# Editing a nanobody against a D-serine deaminase-like protein

The target is a D-serine deaminase-like pyridoxal phosphate-dependent protein from Rhizobiaceae.

Target sequence: MTRKRELSSPTPAETFVPAVSFTGYPDGKTPVQFIAGVESAPVSAEFAQLMREKGLVSTPEGDL

Starting nanobody, numbered sequentially rather than by an antibody scheme: QVQLQESGGGLVQAGGSLRLSCAASERISSNYAMGWFRQGPGKEREFAAAIRWSDGITYYADSVKGRFTISRDNDKNTVYLQMNSLKPDDTAVYYCAADKNAGKGFVIHERTFDYWGQGTQVTVSS

Here is the predicted structure of the unmutated complex.
């Protein structure tokens, strides 16, 4: 291995289940409707983490 | 921490125009988005318009698209909402709001906005 190259950061690789319905722009331009309780289409890990930080991802009580 | 002050509300006849201003108490960094929500009588607060500070990309609710224009003045830490072709249904308290971390995406939901002004009343008479 003469070098290590990581994949581009914003590659869609993660889904989440929205806690509420909302309109998002995962690429900053294209509207995507996110529906409460319905698993999302793949988005970047960064966007998914931002949604978690903003409280928009369902976190079932007692996640067991 | 960031304080937002709206101005420019008032009474206007249908078909008229108003321009709202919202000044932030501190310099707005590039990771912010700023915008406007509104709450009409007996209604839930709803998104109207926003601008992403990093690149100036604008977002509008369908109900105001083509009639309202959001803009900014970076030097004054101020966002503006030009409201044209006003209708009685536009009657609401208009709230300035700021999202301190819009990230590389954007989300339209009041839950994602960290700072809120006290609101300014816009009344559109028929």
């Amino acid at each position: 291995m003469t070098r290590k190259r990581e994949l581009s950061s914003p590659t869609p690789a993660e889904t989440f289940v929205p806690a509420v319905s909302f309109t998002g722009y995962p690429d900053g331009k294209t509207p995507v409707q996110f529906i409460a309780g319905v698993e999302s289409a793949p988005v970047s890990a960064e966007f998914a983490q931002l949604m978690r930080e903003k409280g928009l991802v369902s976190t079932p009580e007692g996640d067991l | 921490q960031v304080q937002l002050q709206e101005s420019g509300g008032g009474l206007v006849q249908a078909g008229g125009s108003l321009r709202l201003s919202c000044a932030a108490s501190e310099r707005i960094s590039s990771n912010y988005a700023m915008g406007w929500f509104r709450q009409g009588p007996g209604k839930e607060r709803e998104f109207a318009a926003a601008i992403r500070w990093s690149d100036g990309i604008t977002y509008y609710a369908d109900s105001v698209k083509g009639r309202f224009t959001i803009s900014r003045d970076n030097d004054k830490n101020t966002v503006y909402l030009q409201m044209n072709s006003l209708k009685p249904d536009d009657t609401a308290v208009y709230y300035c709001a700021a999202d301190k971390n819009a990230g590389k995406g954007f989300v339209i939901h009041e839950r994602t906005f960290d700072y809120w002004g006290q609101g300014t009343q816009v009344t559109v008479s028929s």

All structures and binding changes here are computed predictions, not laboratory measurements.

## Trial 1: His109 to Gly

The starting nanobody is the first reference. Its His109, in the CDR3 loop, rests against the target's Val20 and Phe22. With Gly there, it is predicted to bind more weakly. The model cannot place this variant reliably, so losing the ring's nonpolar contacts is only a plausible cause.

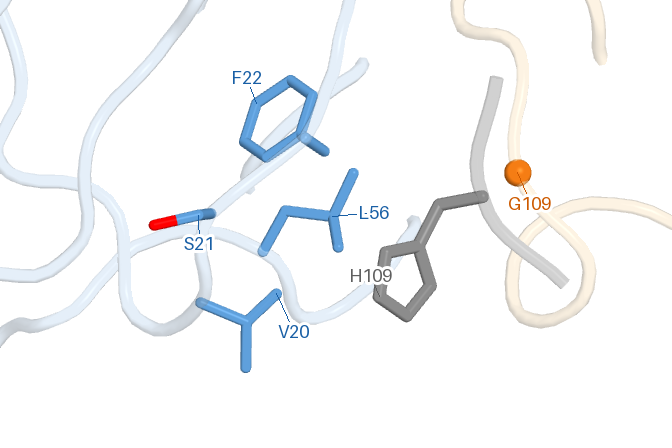
His109 to Gly near target Val20 and Phe22, with the old side chain gray, the new residue orange and target residues blue. Each close-up shows one of several predicted models, with close polar atoms joined by dashes; the text counts only contacts that most of the models share.

## Trial 2: Ala102 to Leu

Ala102, in CDR3, only grazes the target's Leu50. Changing it to Leu is predicted to be harmless but no help, so the reference stays. Although binder Tyr59 gains contact with target Gly28, Leu102 still just brushes Leu50, suggesting a peripheral position.

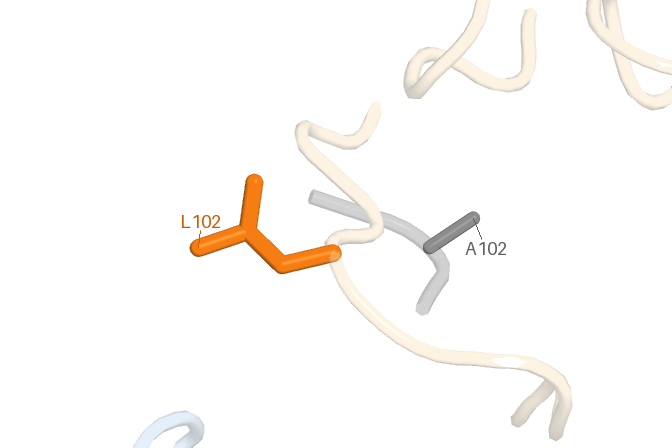
Ala102 to Leu, with the old binder overlaid on the new pose and no target residue close enough to draw.

## Trial 3: Gly105 to Ser

Gly105, in CDR3, lightly touches the target's Tyr25, Pro26, Gly28 and Phe47. Ser brings a large predicted gain, and this design becomes the reference.

Ser105 settles against Pro26 and Phe47, while binder Tyr59 and Ile108 gain packing against target Gly28 and Thr23, respectively. The small side chain probably fills a gap and may steady the loop.

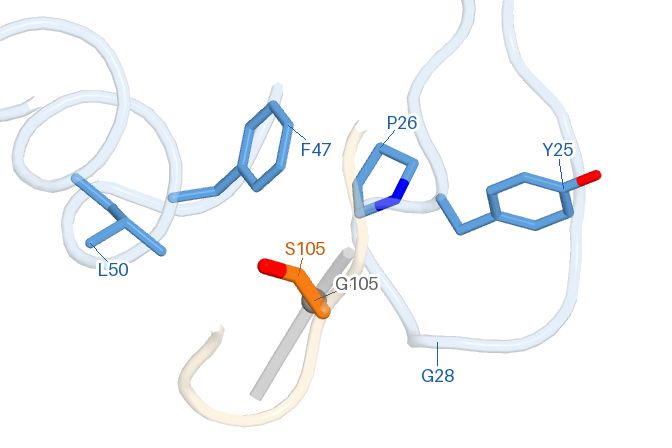
Gly105 to Ser among target Tyr25, Pro26, Gly28 and Phe47.

## Trial 4: Tyr59 to Met

Tyr59, in CDR2, lies against the target's Tyr25 and Gly28 and hydrogen-bonds to the Gly28 backbone. The Met variant is a much poorer predicted binder and is dropped. Its pose is uncertain, but Met offers neither a flat ring nor a hydroxyl, which may explain the loss.

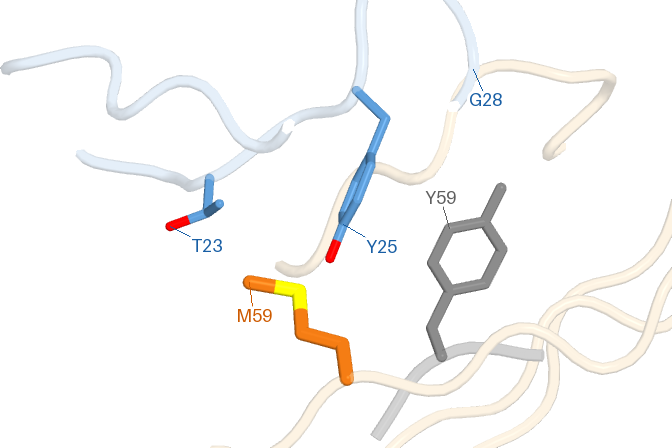
Tyr59 to Met beside target Thr23, Tyr25 and Gly28.

## Trial 5: Gly103 to Met and Ser105 to Leu

In CDR3, Gly103 skims the target's Leu50, and Ser105 contacts its Pro26 and Phe47. With Met and Leu in their places, the modelled interface deteriorates, and neither is kept.

Met103 finds no stable partner. Leu105 additionally reaches target Glu46, but binder Val107 trades target Phe47 for Lys54 and Leu56, and the packing recently gained by Tyr59 and Ile108 disappears. Either larger side chain could be displacing the loop.

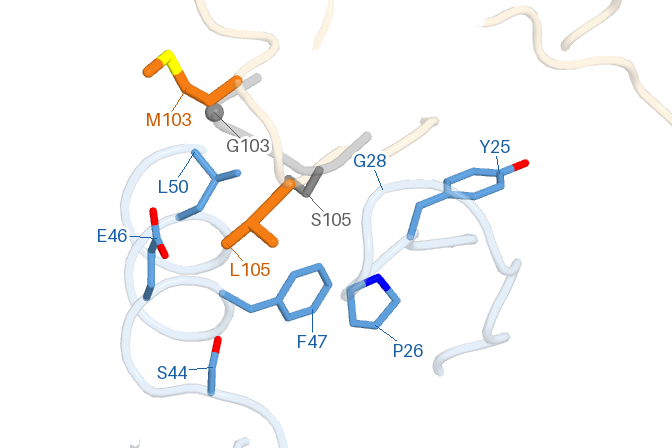
Gly103 to Met and Ser105 to Leu near target Pro26, Glu46, Phe47 and Leu50.

## Trial 6: Tyr59 to Phe and Ile108 to Gly

Tyr59 hydrogen-bonds to target Gly28, while Ile108, in CDR3, leans on target Thr23 and Tyr25. The pair of edits is predicted to be harmful and is set aside.

Phe59 preserves the ring contacts but loses the hydrogen bond. Gly108 retains a backbone bond to Thr23 but loses the side-chain packing. Either loss could be responsible.

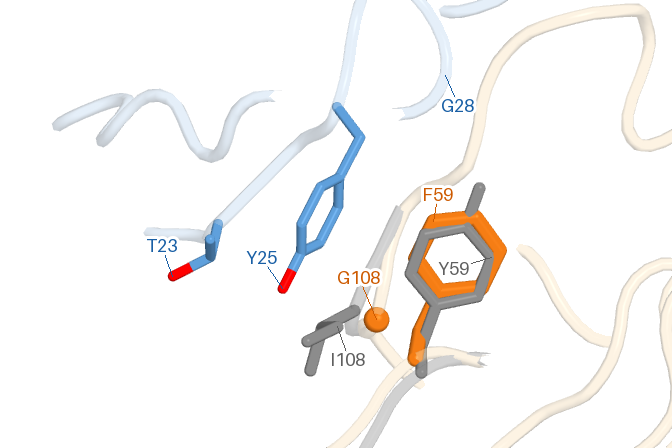
Tyr59 to Phe and Ile108 to Gly with target Thr23, Tyr25 and Gly28.

## Trial 7: Ser105 to Ala and Ile108 to Tyr

Ser105 meets the target's Pro26 and Phe47, and Ile108 meets its Thr23 and Tyr25. The edited design is predicted to bind far more weakly, so the reference stands.

Both new residues keep those partners, but the backbone bond from position 108 to Thr23 is gone, and binder Val107 leaves Phe47. The bulky Tyr may disturb the backbone pairing, though Ala could also contribute.

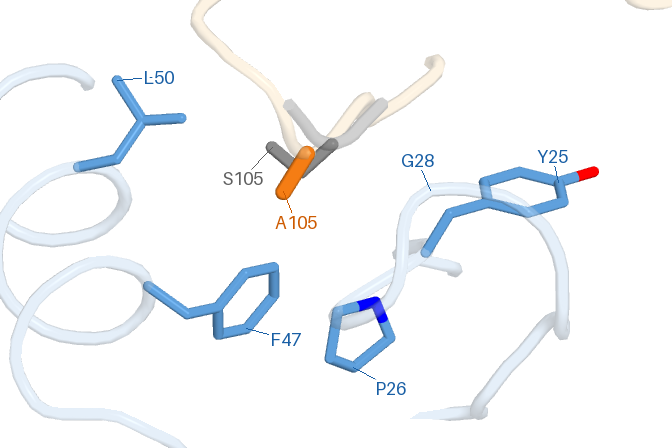
Ser105 to Ala near target Pro26 and Phe47.

## Trial 8: Arg111 to Lys

Arg111, in CDR3, hydrogen-bonds to the target's Gly55 backbone and lies along its Leu56. Lys leaves predicted binding essentially unchanged, and Arg stays. Lys makes the same contacts, so either long, positively charged side chain appears to serve.

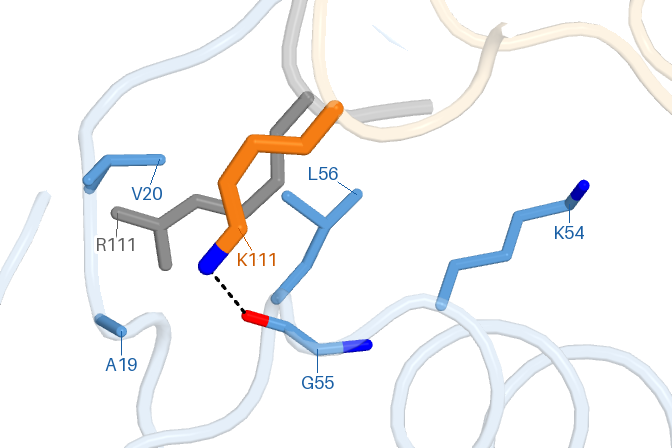
Arg111 to Lys beside target Gly55 and Leu56.

## Trial 9: Val107 to Ser and Ile108 to Glu

Val107 nestles among the target's Phe22, Phe47 and Met51, while Ile108 contacts its Thr23 and Tyr25. With Ser and Glu, the modelled interface improves, and both enter the reference.

Ser107 gives up Phe47. Glu108 keeps the packing and the Thr23 backbone bond, and adds a hydrogen bond to Tyr25. Binder Lys104 and Thr112 also gain backbone hydrogen bonds, to target Gly28 and Lys54 respectively. These bonds may outweigh the lost contact, but neither edit can be credited alone.

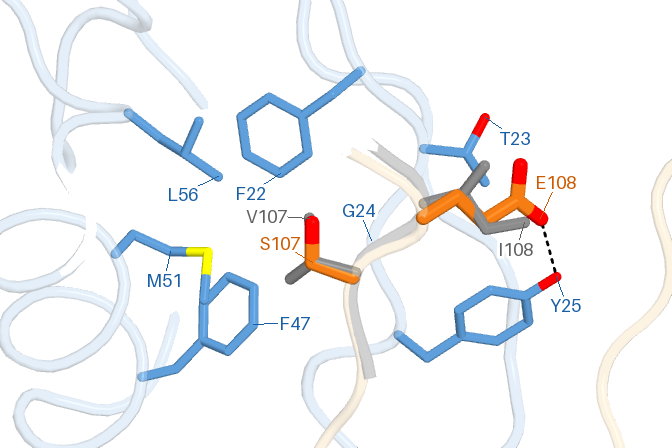
Val107 to Ser and Ile108 to Glu among target Phe22, Thr23, Tyr25, Phe47 and Met51.

## Trial 10: Ser105 to Phe and Thr112 to Ala

Ser105 sits against target Pro26 and Phe47, and Thr112, later in CDR3, against target Lys54 and Leu56. The variant is predicted to bind more tightly and becomes the reference.

Phe105 spans Pro26 and the target helix residues Glu46, Phe47 and Leu50. Ala112 keeps its packing and backbone bond with Lys54 but releases Leu56. Binder Lys104 exchanges its Gly28 bond for a salt bridge to Glu46, and Ser107 loses target Phe22. The ring plausibly suits this largely nonpolar patch, although its effect is not isolated.

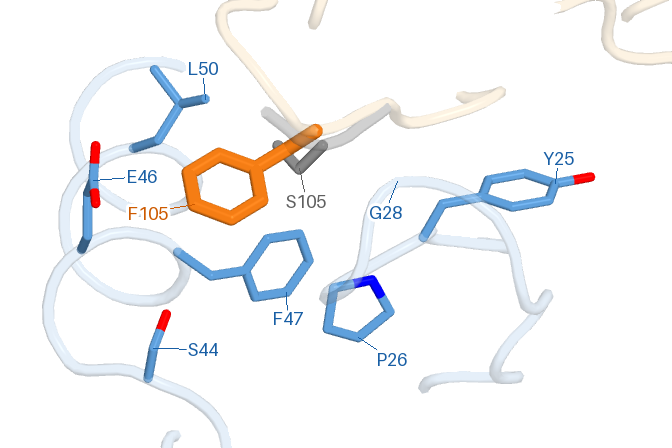
Ser105 to Phe with target Pro26, Glu46, Phe47 and Leu50.

## Trial 11: Tyr59 to Thr and Phe105 to His

Tyr59 engages target Tyr25 and Gly28, while Phe105 covers the patch around target Phe47. Replacing both produces a large predicted loss, and the edits are discarded.

Thr59 and His105 each hydrogen-bond to Tyr25, but the old Tyr59 packing and Gly28 bond vanish, and His105 misses target Glu46. The new polar bonds apparently cannot compensate.

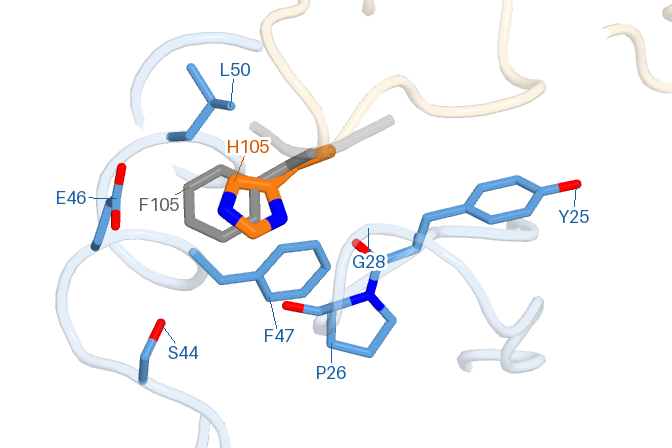
Phe105 to His near target Tyr25, Pro26, Phe47 and Leu50.

## Trial 12: Ala112 to Arg

Ala112 touches the target's Lys54 and bonds to it through the binder backbone. Arg is predicted to be very harmful, so Ala remains.

Arg112 actually touches more, adding target Leu50, Met51 and Leu56. Around Lys54, however, binder Asn101 swaps its backbone bond for a different hydrogen bond and Asp114 forms a salt bridge. Binder Ser107 also shifts from Met51 to target Phe22. Crowding, or positive charge beside Lys54, may cost more than the added contacts provide.

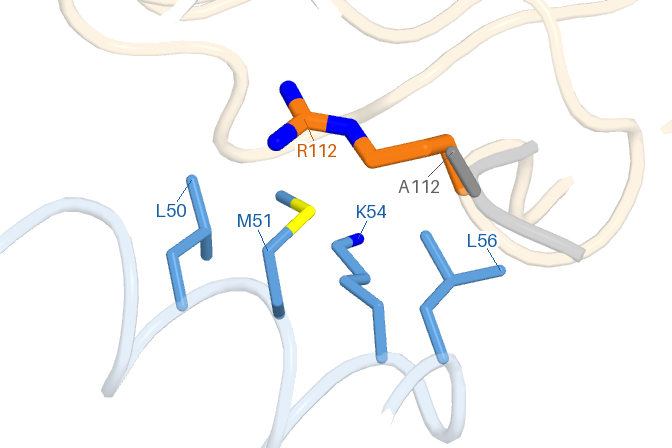
Ala112 to Arg among target Leu50, Met51, Lys54 and Leu56.

## Trial 13: Asn101 to Tyr and Phe106 to Met

These CDR3 residues hydrogen-bond through their backbones, Asn101 to target Lys54 and Phe106 to target Tyr25, which it also leans against. The edited design is a poorer predicted binder and is not kept.

Met106 preserves both interactions, whereas Tyr101 loses its bond and only brushes target Leu50 and Lys54. That lost bond is a likely cause, though removing the Phe106 ring may matter too.

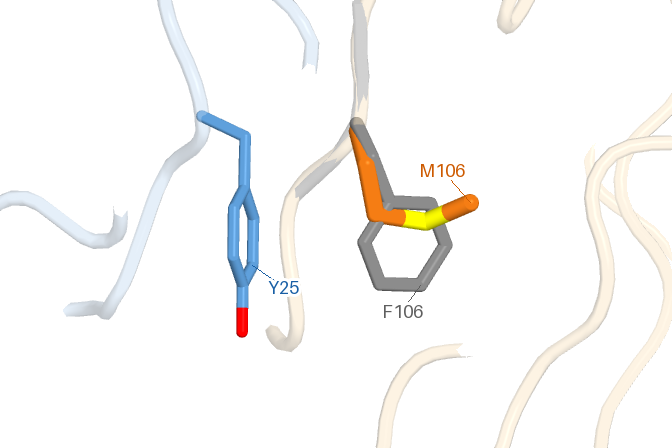
Phe106 to Met beside target Tyr25.

## Trial 14: Arg52 to Phe and Phe105 to Leu

Arg52, in CDR2, scarcely reaches target Gly28, while Phe105 bridges target Pro26 and the helix. The modelled interface deteriorates sharply with these edits, leaving the reference in place.

Phe52 makes no lasting contact. Leu105 loses target Pro26 and Leu50, and binder Lys104 loses its salt bridge. Leu may cover the patch less well than a ring, but the Arg52 edit could share the blame.

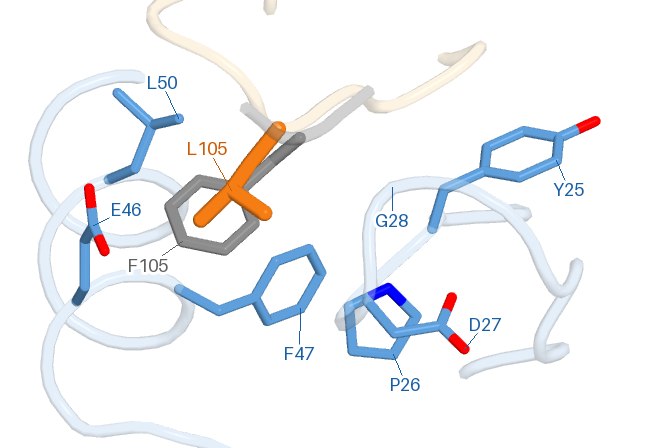
Phe105 to Leu near target Pro26, Glu46, Phe47 and Leu50.

## Trial 15: Asp99 to Gly and Ser107 to Gly

Asp99, in CDR3, forms a salt bridge with target Lys54, and Ser107 contacts target Met51. The double Gly variant shows a large predicted loss and is dropped.

Both interactions disappear, as does the bond from binder Asn101 to Lys54, although binder Lys100 and Asp114 now engage that lysine. The missing charge and a floppier loop are both plausible causes.

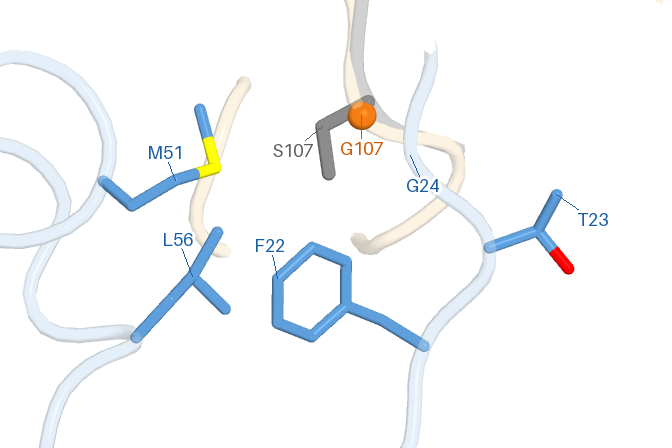
Ser107 to Gly near target Thr23, Gly24 and Met51.

## Trial 16: Phe105 to Leu and Ala112 to Leu

Phe105 contacts target Pro26, Glu46, Phe47 and Leu50, and Ala112 sits against target Lys54. With Leu at both, the nanobody is predicted to bind far more weakly, and neither edit is kept.

Leu105 loses Pro26, while Leu112 adds target Met51. Binder Asn101 loses its backbone bond and Lys104 its salt bridge. This echoes trials 12 and 14, suggesting poorer coverage at 105, crowding at 112, or both.

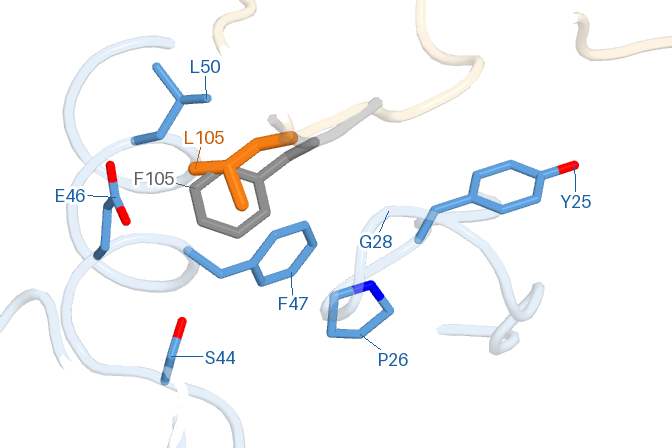
Phe105 to Leu with target Pro26, Glu46, Phe47 and Leu50.

## What this target wants from a binder

The best design comes from trial 10 and is a far better predicted binder than the start. It carries Gly105 to Phe (by way of Ser), Val107 to Ser, Ile108 to Glu and Thr112 to Ala.

Final sequence: QVQLQESGGGLVQAGGSLRLSCAASERISSNYAMGWFRQGPGKEREFAAAIRWSDGITYYADSVKGRFTISRDNDKNTVYLQMNSLKPDDTAVYYCAADKNAGKFFSEHERAFDYWGQGTQVTVSS

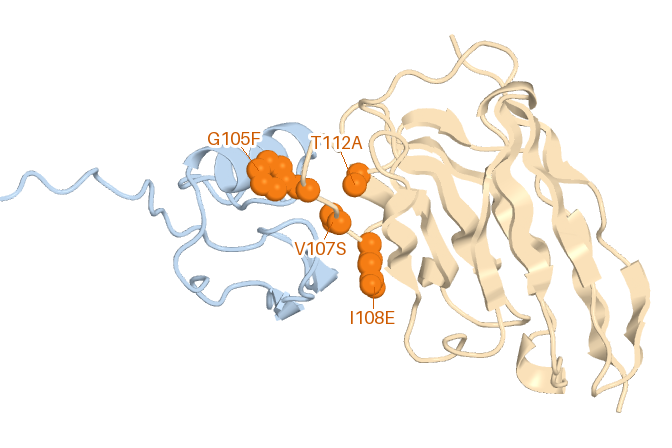
The final complex, with the target pale blue, the binder pale orange and side chains that differ from the start as orange spheres.

Along the target's stretch from Val20 to Gly28, the predictions favor Tyr at binder position 59, with its ring and hydroxyl, and His at 109. Binder positions 106 and 108 pair with the target backbone there. Ser107 and Glu108 are favored together, with Glu supplying both packing and a hydrogen bond.

Against the target's Pro26 and helix, the predictions favor a side chain at binder position 105: Ser helps alone, and Phe does better still when paired with Ala112. Target Lys54 appears best served by an acidic Asp99, backbone bonds from 101 and 112, and a small side chain at 112. Binder position 111 accepts Arg or Lys.

The predictions disfavor Met at 59, Gly at 109 and Arg at 112. Designs with Leu or His at 105, Gly or Tyr at 108, Leu at 112, or Gly at 99 and 107 also fare worse, though that evidence comes only from combined edits. Extra contacts seem worthwhile only when the surrounding loop can accommodate them.